# Mutations in a minibinder against Danio fatty acid binding protein 1-B.1

The target is fatty acid binding protein 1-B.1 from Danio.

Target sequence: MPFSGKFELEKYEGWEEFMTAIGHQELLKKANDGKTQFEIQENGNDYCLTTRSGGKVLNNSFTIGQDTEIQMLSGDKVKTVVHKDGQKLKAALGNITLTWELLDENTLLITLSTADNVAYKRFSKRVA

Starting minibinder: DLFMRIILGDIESALLNFRETLRERLAAARRSGDEAERREAERDLRGVREALAIVRRKQRENQ

Modelled complex:
């Protein structure tokens, strides 16, 4: 299954505590309607990832196994190396692990986790 | 804390997406005269603005 494609965010898991702290969790559940888009271009070991969300466009390019810098929507830029294991891309961002995984032909899972196993997950469906 | 900053950035983006959707819904409700939908969209827009203010305060606290 190729990573190349266009995906639309469908569902979040694991951020409910953060939503409660903001005090508008029911409203934020409504906000879960799929306006965030991910586009992936895979060419051998070279990847170009484009995220479109909240009026921002974020571009990250990297080659598997080579030093890179990944920019997050928060504005943080983190030096790392992205590794590939089957249908999973994996990067260490300090004590945080970021993964991109194709669960099936049409489902992209992006996970952010810590050493304490707290996981924040974004499920996206292929649209092209 | 990088984890918290990443999460807050994602929440901000989701709220901005929803705000755009609500602005569209409000405009449509005004054109159609759907008073119940207009009131709901206006209420949700106030909620989004309040939530954004909280998220942005927390972002400043985590810089």
């Amino acid at each position: 299954m190729p990573f190349s494609g266009k995906f639309e965010l469908e569902k979040y898991e694991g951020w409910e505590e953060f939503m409660t702290a903001i005090g508008h969790q029911e409203l934020l559940k409504k906000a879960n309607d799929g306006k965030t888009q991910f586009e992936i271009q895979e060419n051998g070991n070279d990847y170009c990832l484009t995220t479109r969300s909240g009026g921002k466009v974020l571009n990250n390019s990297f080659t598997i196994g080579q030093d890179t810098e990944i920019q997050m929507l928060s504005g943080d830029k983190v030096k790392t190396v992205v590794h590939k294991d089957g249908q999973k891309l994996k990067a260490a961002l300090g004590n945080i692990t970021l993964t991109w995984e194709l669960l099936d032909e049409n489902t992209l899972l992006i996970t952010l986790s810590t050493a304490d196993n707290v996981a924040y997950k974004r499920f996206s469906k292929r649209v092209a | 804390d990088l984890f918290m900053r990443i999460i807050l950035g994602d929440i901000e983006s989701a709220l901005l997406n929803f705000r755009e959707t609500l602005r569209e819904r409000l405009a449509a409700a005004r054109r159609s005269g759907d008073e119940a939908e207009r009131r709901e969209a206006e209420r949700d827009l106030r909620g989004v603005r309040e939530a954004l203010a909280i998220v942005r305060r927390k972002q400043r606290e985590n810089q």

All structures and binding outcomes are computational predictions, not experimental measurements.

## S13T and F18D

As a variant of the starting design, the initial parent, S13T/F18D is predicted to be a far weaker binder. In the parent's first helix, Ser13 rests against target Ser53, and Phe18 against target Leu27, Lys30 and Ala31. The variant cannot be placed reliably. A short, charged aspartate probably suits the nonpolar parts of this patch less than a ring does, although threonine may share responsibility.

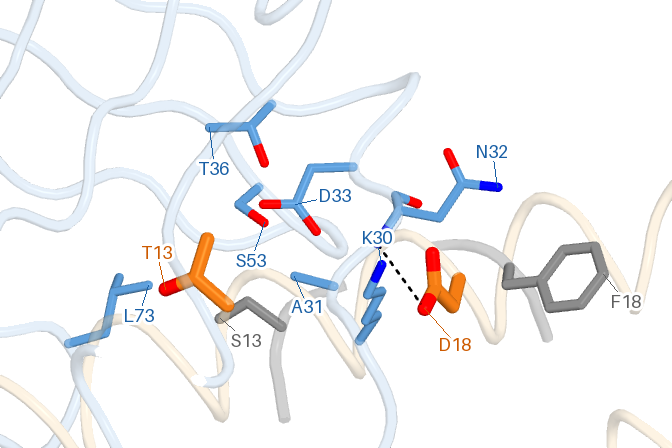
Binder F18D and S13T near target Lys30, Ala31 and Ser53, with old side chains gray, new ones orange and target residues blue. Only one of the repeated predictions is pictured each time, with dashes for its possible hydrogen bonds; the text counts only contacts that most of the models share.

## R5H and I54A

The predicted binding outlook for R5H/I54A is strongly negative. Binder Arg5 forms a salt bridge with target Asp76, while Ile54, on the binder's second helix, contacts target Ile22. No dependable bound structure emerges for the variant. Histidine is shorter than arginine and mostly uncharged, and alanine offers little hydrophobic surface, so both interactions may suffer.

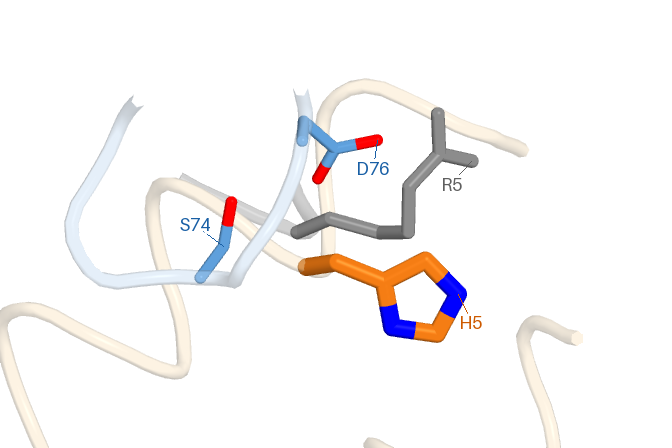
Binder R5H near target Ser74 and Asp76, with the variant overlaid on the parent's pose.

## L2K and V55I

Our model suggests that L2K/V55I severely hinders recognition of the target. Binder Leu2 lies against target Asp76, Val78, Leu93 and Ile96, and binder Val55 against target Ile22. The new contacts are uncertain. Burying lysine in a mostly hydrophobic site is plausibly costly despite the nearby aspartate, but the added bulk at position 55 is not tested separately.

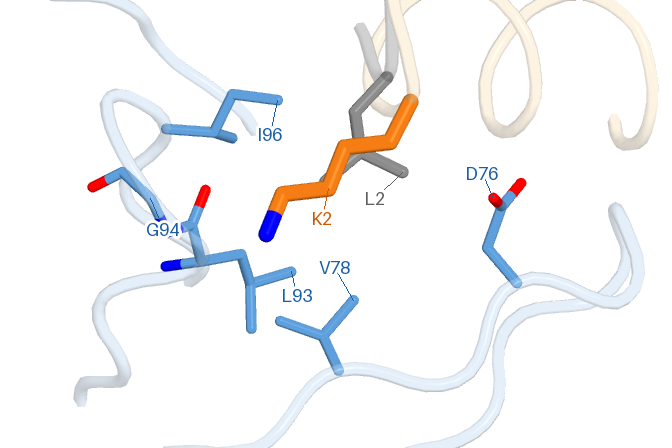
Binder L2K, overlaid on the parent's pose, near target Asp76, Val78, Leu93 and Ile96.

## F3S and V55S

When F3S and V55S are introduced, the modelled complex is far weaker. Binder Phe3 sits among target Phe18, Ile96, Leu112, Thr114 and Val118. Small, polar serines probably replace neither this packing nor that of binder Val55 on target Ile22, though the variant yields no trustworthy pose to confirm it.

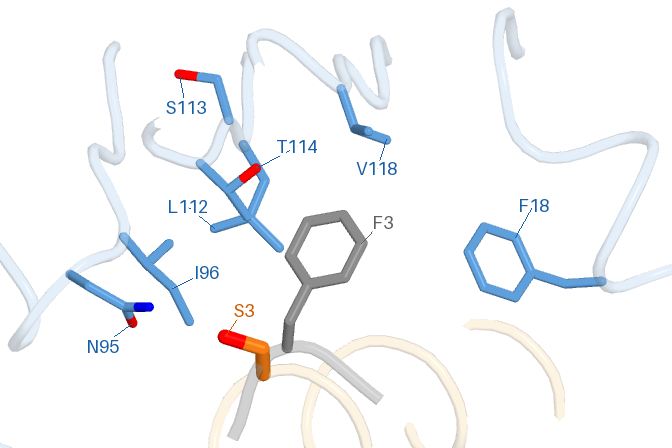
Binder F3S, overlaid on the parent's pose, near target Phe18, Ile96 and Leu112.

## S13G and F18H

The S13G/F18H variant is predicted to be a stronger binder than the parent. Binder His18 keeps the phenylalanine's contacts with target Leu27, Lys30 and Ala31, suggesting that a more polar ring is acceptable here. Binder Gly13 only grazes target Ser53 and Gly54, whereas serine packed against the former.

Elsewhere, binder Glu24 gains a salt bridge with target Lys35, and binder Phe3 reaches target Ser113. Binder Leu2 loses target Val78, and binder Asn17 loses its hydrogen bond to target Ser53. Removing a side chain may let the helix settle differently, but neither mutation can be credited alone. This variant becomes the parent.

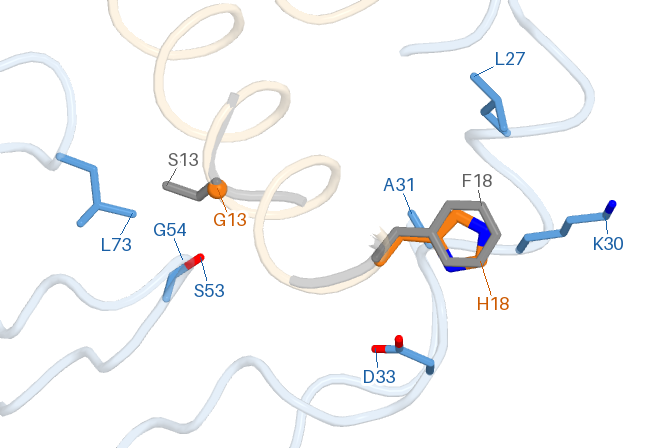
Binder F18H and S13G near target Leu27, Lys30, Ala31, Ser53 and Gly54.

## I6Q and I54Y

For I6Q/I54Y, the computed binding outlook is strongly negative. Binder Gln6 retains the isoleucine's contacts with target Met72 and Leu112, and binder Tyr54 touches target Phe18 as well as Ile22. Binder Ile7 gains target Trp15, but binder Met4 and Val55 lose target Phe18 and Ile22, respectively. Burying a polar amide between hydrophobic residues may be costly even with contact preserved, and the tyrosine may displace its neighbors.

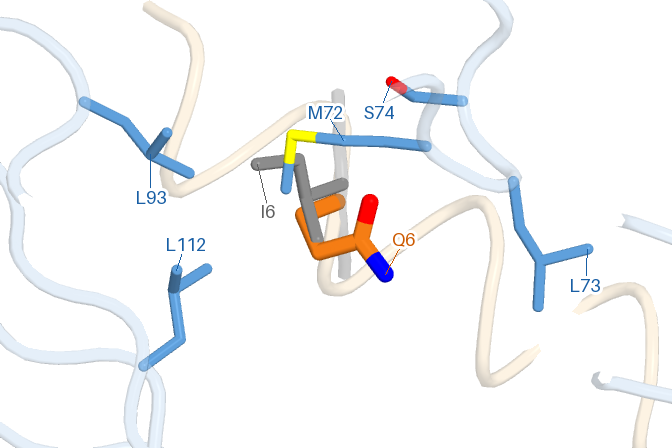
Binder I6Q near target Met72, Leu93 and Leu112.

## G13L and K58V

Our model suggests that G13L/K58V hinders recognition. Binder Leu13 packs against target Ser53, Gly54, Lys56 and Leu73, a surface glycine hardly reaches, while binder Val58 gives up the lysine's contact with target Ile22. Target Phe18 trades binder Phe3 for Ile11. Binder Asn17 regains its hydrogen bond to target Ser53, but binder Leu16 leaves target Gly54. The added bulk may disturb the helix's seating, or the shorter residue at 58 may account for the loss.

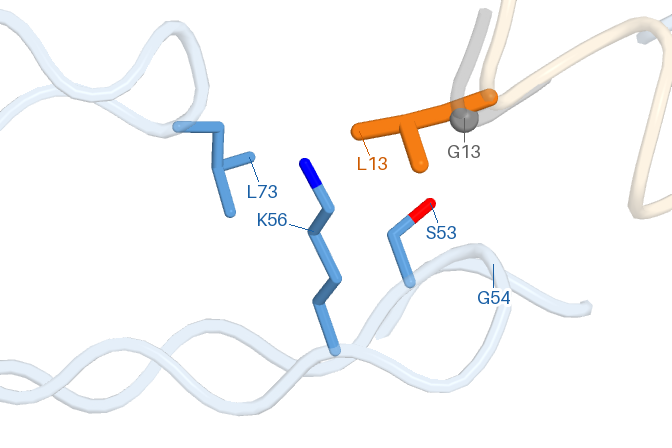
Binder G13L near target Ser53, Gly54, Lys56 and Leu73.

## L2N and V48I

With L2N and V48I, the complex is expected to be much weaker. In the parent, Leu2 contacts target Asp76 and Ile96, and Val48 contacts target Leu27. The variant's placement is unreliable. Like lysine, asparagine brings polarity to a largely hydrophobic site, a plausible liability, although the larger isoleucine could also contribute.

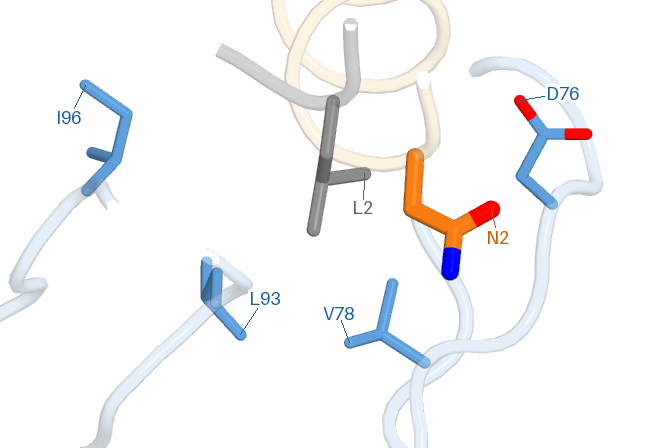
Binder L2N near target Asp76, Val78, Leu93 and Ile96.

## F3Y and L15N

The F3Y/L15N variant is a far weaker binder in the prediction. Binder Phe3 is surrounded by mostly hydrophobic target residues, whereas binder Leu15 has no persistent target contact in the parent. Without a credible new pose, the cause is open: the tyrosine hydroxyl may fit poorly, or asparagine may destabilize the first helix.

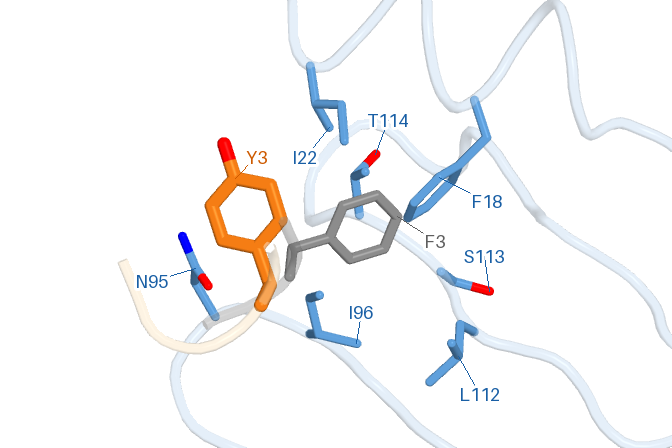
Binder F3Y near target Phe18, Ile96, Leu112 and Thr114.

## L2Y and L16V

The modelled binding outlook for L2Y/L16V is strongly negative. Binder Leu2 contacts target Asp76 and Ile96, and binder Leu16 lies on target Gly54; their replacements cannot be located with confidence. Tyrosine may be too large for its site, while valine has less reach than leucine and favors helices less.

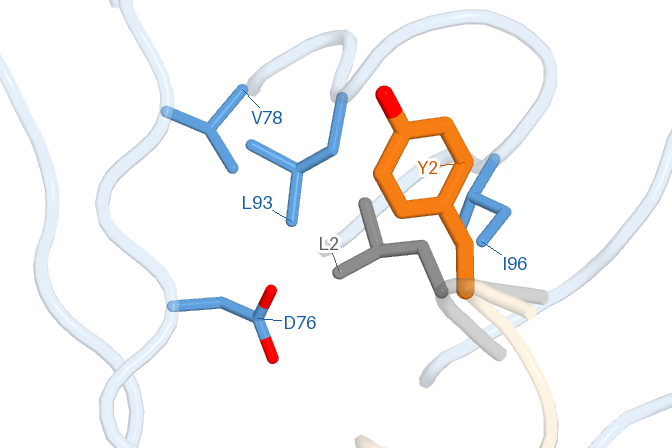
Binder L2Y, overlaid on the parent's pose, near target Asp76, Val78 and Ile96.

## F3V and I11L

Our model suggests that F3V/I11L impairs recognition. Binder Val3 touches only target Ile22 and Ile96, replacing the ring's broad packing. Binder Leu11 keeps target Trp15 but exchanges target Met19 and Ile22 for Lys30. The binder shifts: its Met4 moves from target Phe18 to His24 and Leu27, and its Ile6 loses target Leu112. Both mutations preserve hydrophobicity, so size and shape appear to matter too.

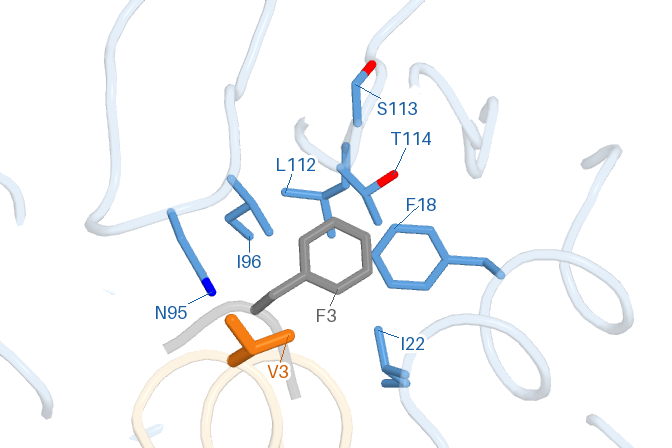
Binder F3V near target Phe18, Ile22, Ile96 and Leu112.

## E50S and V55K

When E50S and V55K are introduced, the computed complex is far weaker. Binder Glu50 and Val55 contact target His24 and Ile22, respectively, and the variant has no well-defined binding mode. A charge beside target Ile22 is a plausible cause, though shortening residue 50 may also matter.

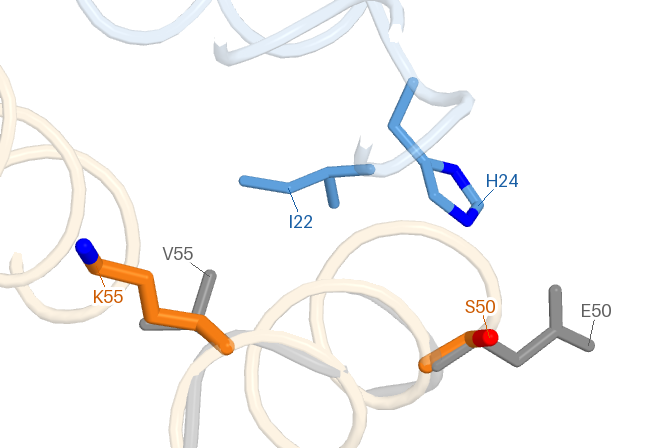
Binder V55K and E50S, overlaid on the parent's pose, near target Ile22 and His24.

## D10P and I54Y

Relative to the parent, D10P/I54Y is predicted to bind much more weakly. Binder Asp10 hydrogen-bonds to target Tyr120 and forms a salt bridge with target Arg122, while binder Ile54 contacts target Ile22. The variant's contacts are unresolved. Proline lacks a backbone amide hydrogen and probably disrupts the first helix, but I54Y, shared with another poor variant, is also suspect.

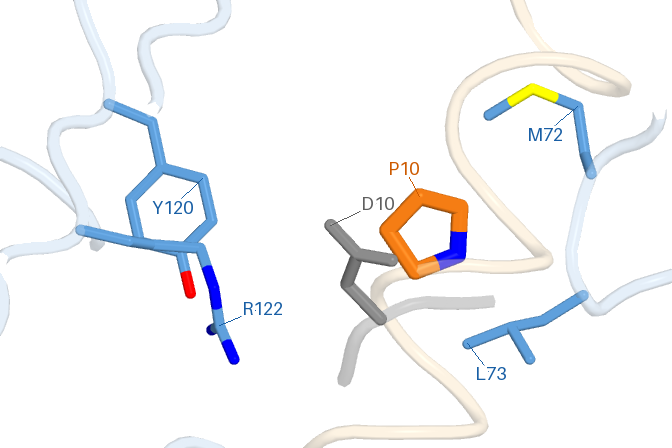
Binder D10P near target Tyr120 and Arg122.

## R5V and L15H

The expected binding outlook for R5V/L15H is strongly negative. Binder Arg5 pairs with target Asp76, while binder Leu15 has no stable target partner. No reliable complex is obtained. Valine cannot form the salt bridge, and the similar result with R5H hints that this pairing matters, although both variants carry a second mutation.

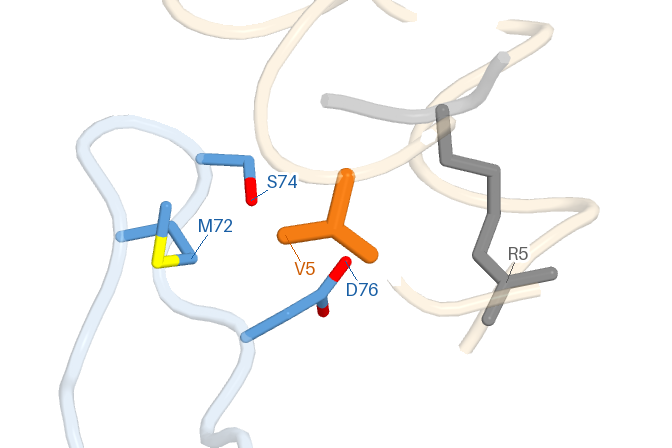
Binder R5V near target Met72, Ser74 and Asp76.

## G47K and E50L

Our model suggests that G47K/E50L leaves recognition about the same. Binder Gly47 skims target His24 and Leu27, and binder Glu50 contacts target His24; neither replacement engages the target consistently. Binder Ile11 also loses target Ile22, and binder Asp44 loses its salt bridge with target Lys30. The contacts do not explain why these losses are tolerated. The parent is retained.

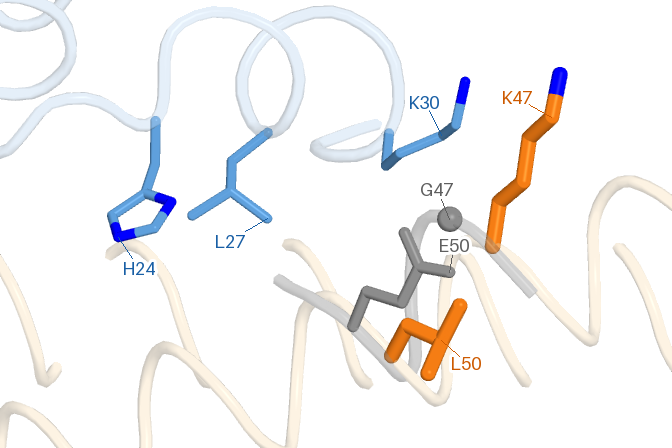
Binder G47K and E50L near target His24, Leu27 and Lys30.

## D10I and K58M

When D10I and K58M are introduced, the predicted complex is tighter. Binder Ile10 gives up the aspartate's polar bonds to target Tyr120 and Arg122 and instead packs against target Trp15 and Arg122. Binder Met58 contacts target Phe18, whereas lysine contacted target Ile22.

Binder Leu2, Phe3 and Ile7 gain target Val78, Tyr120 and Trp15, respectively. Binder Phe3 loses target Phe18 and Val118, and binder Ile11 loses target Ile22. Hydrophobic packing may outweigh a salt bridge whose partners must shed water, although the mutations are not separated. Both are kept.

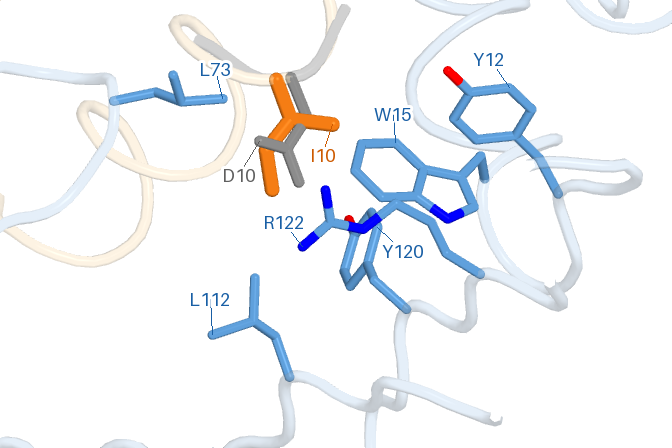
Binder D10I near target Trp15, Tyr120 and Arg122.

## The design with D10I, S13G, F18H and K58M

The best design carries these four mutations. It is predicted to bind far better than the starting design, with a confidently modelled interface.

Final sequence: DLFMRIILGIIEGALLNHRETLRERLAAARRSGDEAERREAERDLRGVREALAIVRRMQRENQ

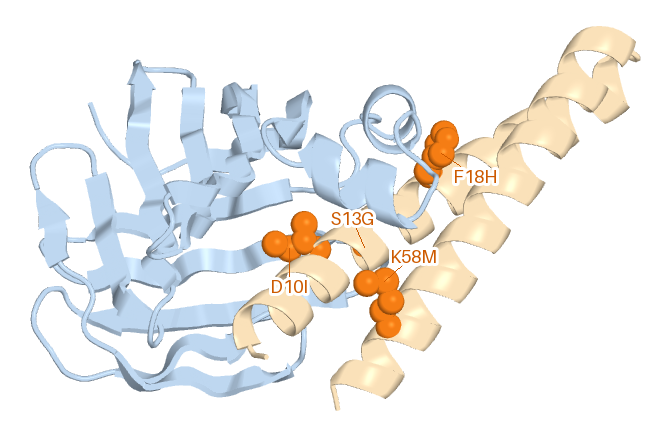
The final complex, with the target pale blue, the binder pale orange and side chains that differ from the start as orange spheres.

The predictions favor a hydrophobic face on the binder's first helix: Leu2 and Phe3 against target Ile96, Ile6 against target Met72 and Leu112, and Ile7, Ile10 and Ile11 around target Trp15. Polar contacts flank this face. Binder Arg5 pairs with target Asp76, binder Asn17 hydrogen-bonds to target Thr36 and the Gly54 backbone, and binder Thr21 and Glu24 engage target Lys35. On the second helix, binder Ile54 and Met58 cover target Ile22 and Phe18.

Binder Gly13 with His18, and Ile10 with Met58, are favored as pairs. Since every variant carries two mutations, rules for single positions remain inferences. With that caveat, the predictions disfavor polar or resized side chains at binder positions 2 and 3, polarity at 6 and 55, loss of arginine at 5, proline at 10, bulk at 13, aspartate at 18 and tyrosine at 54.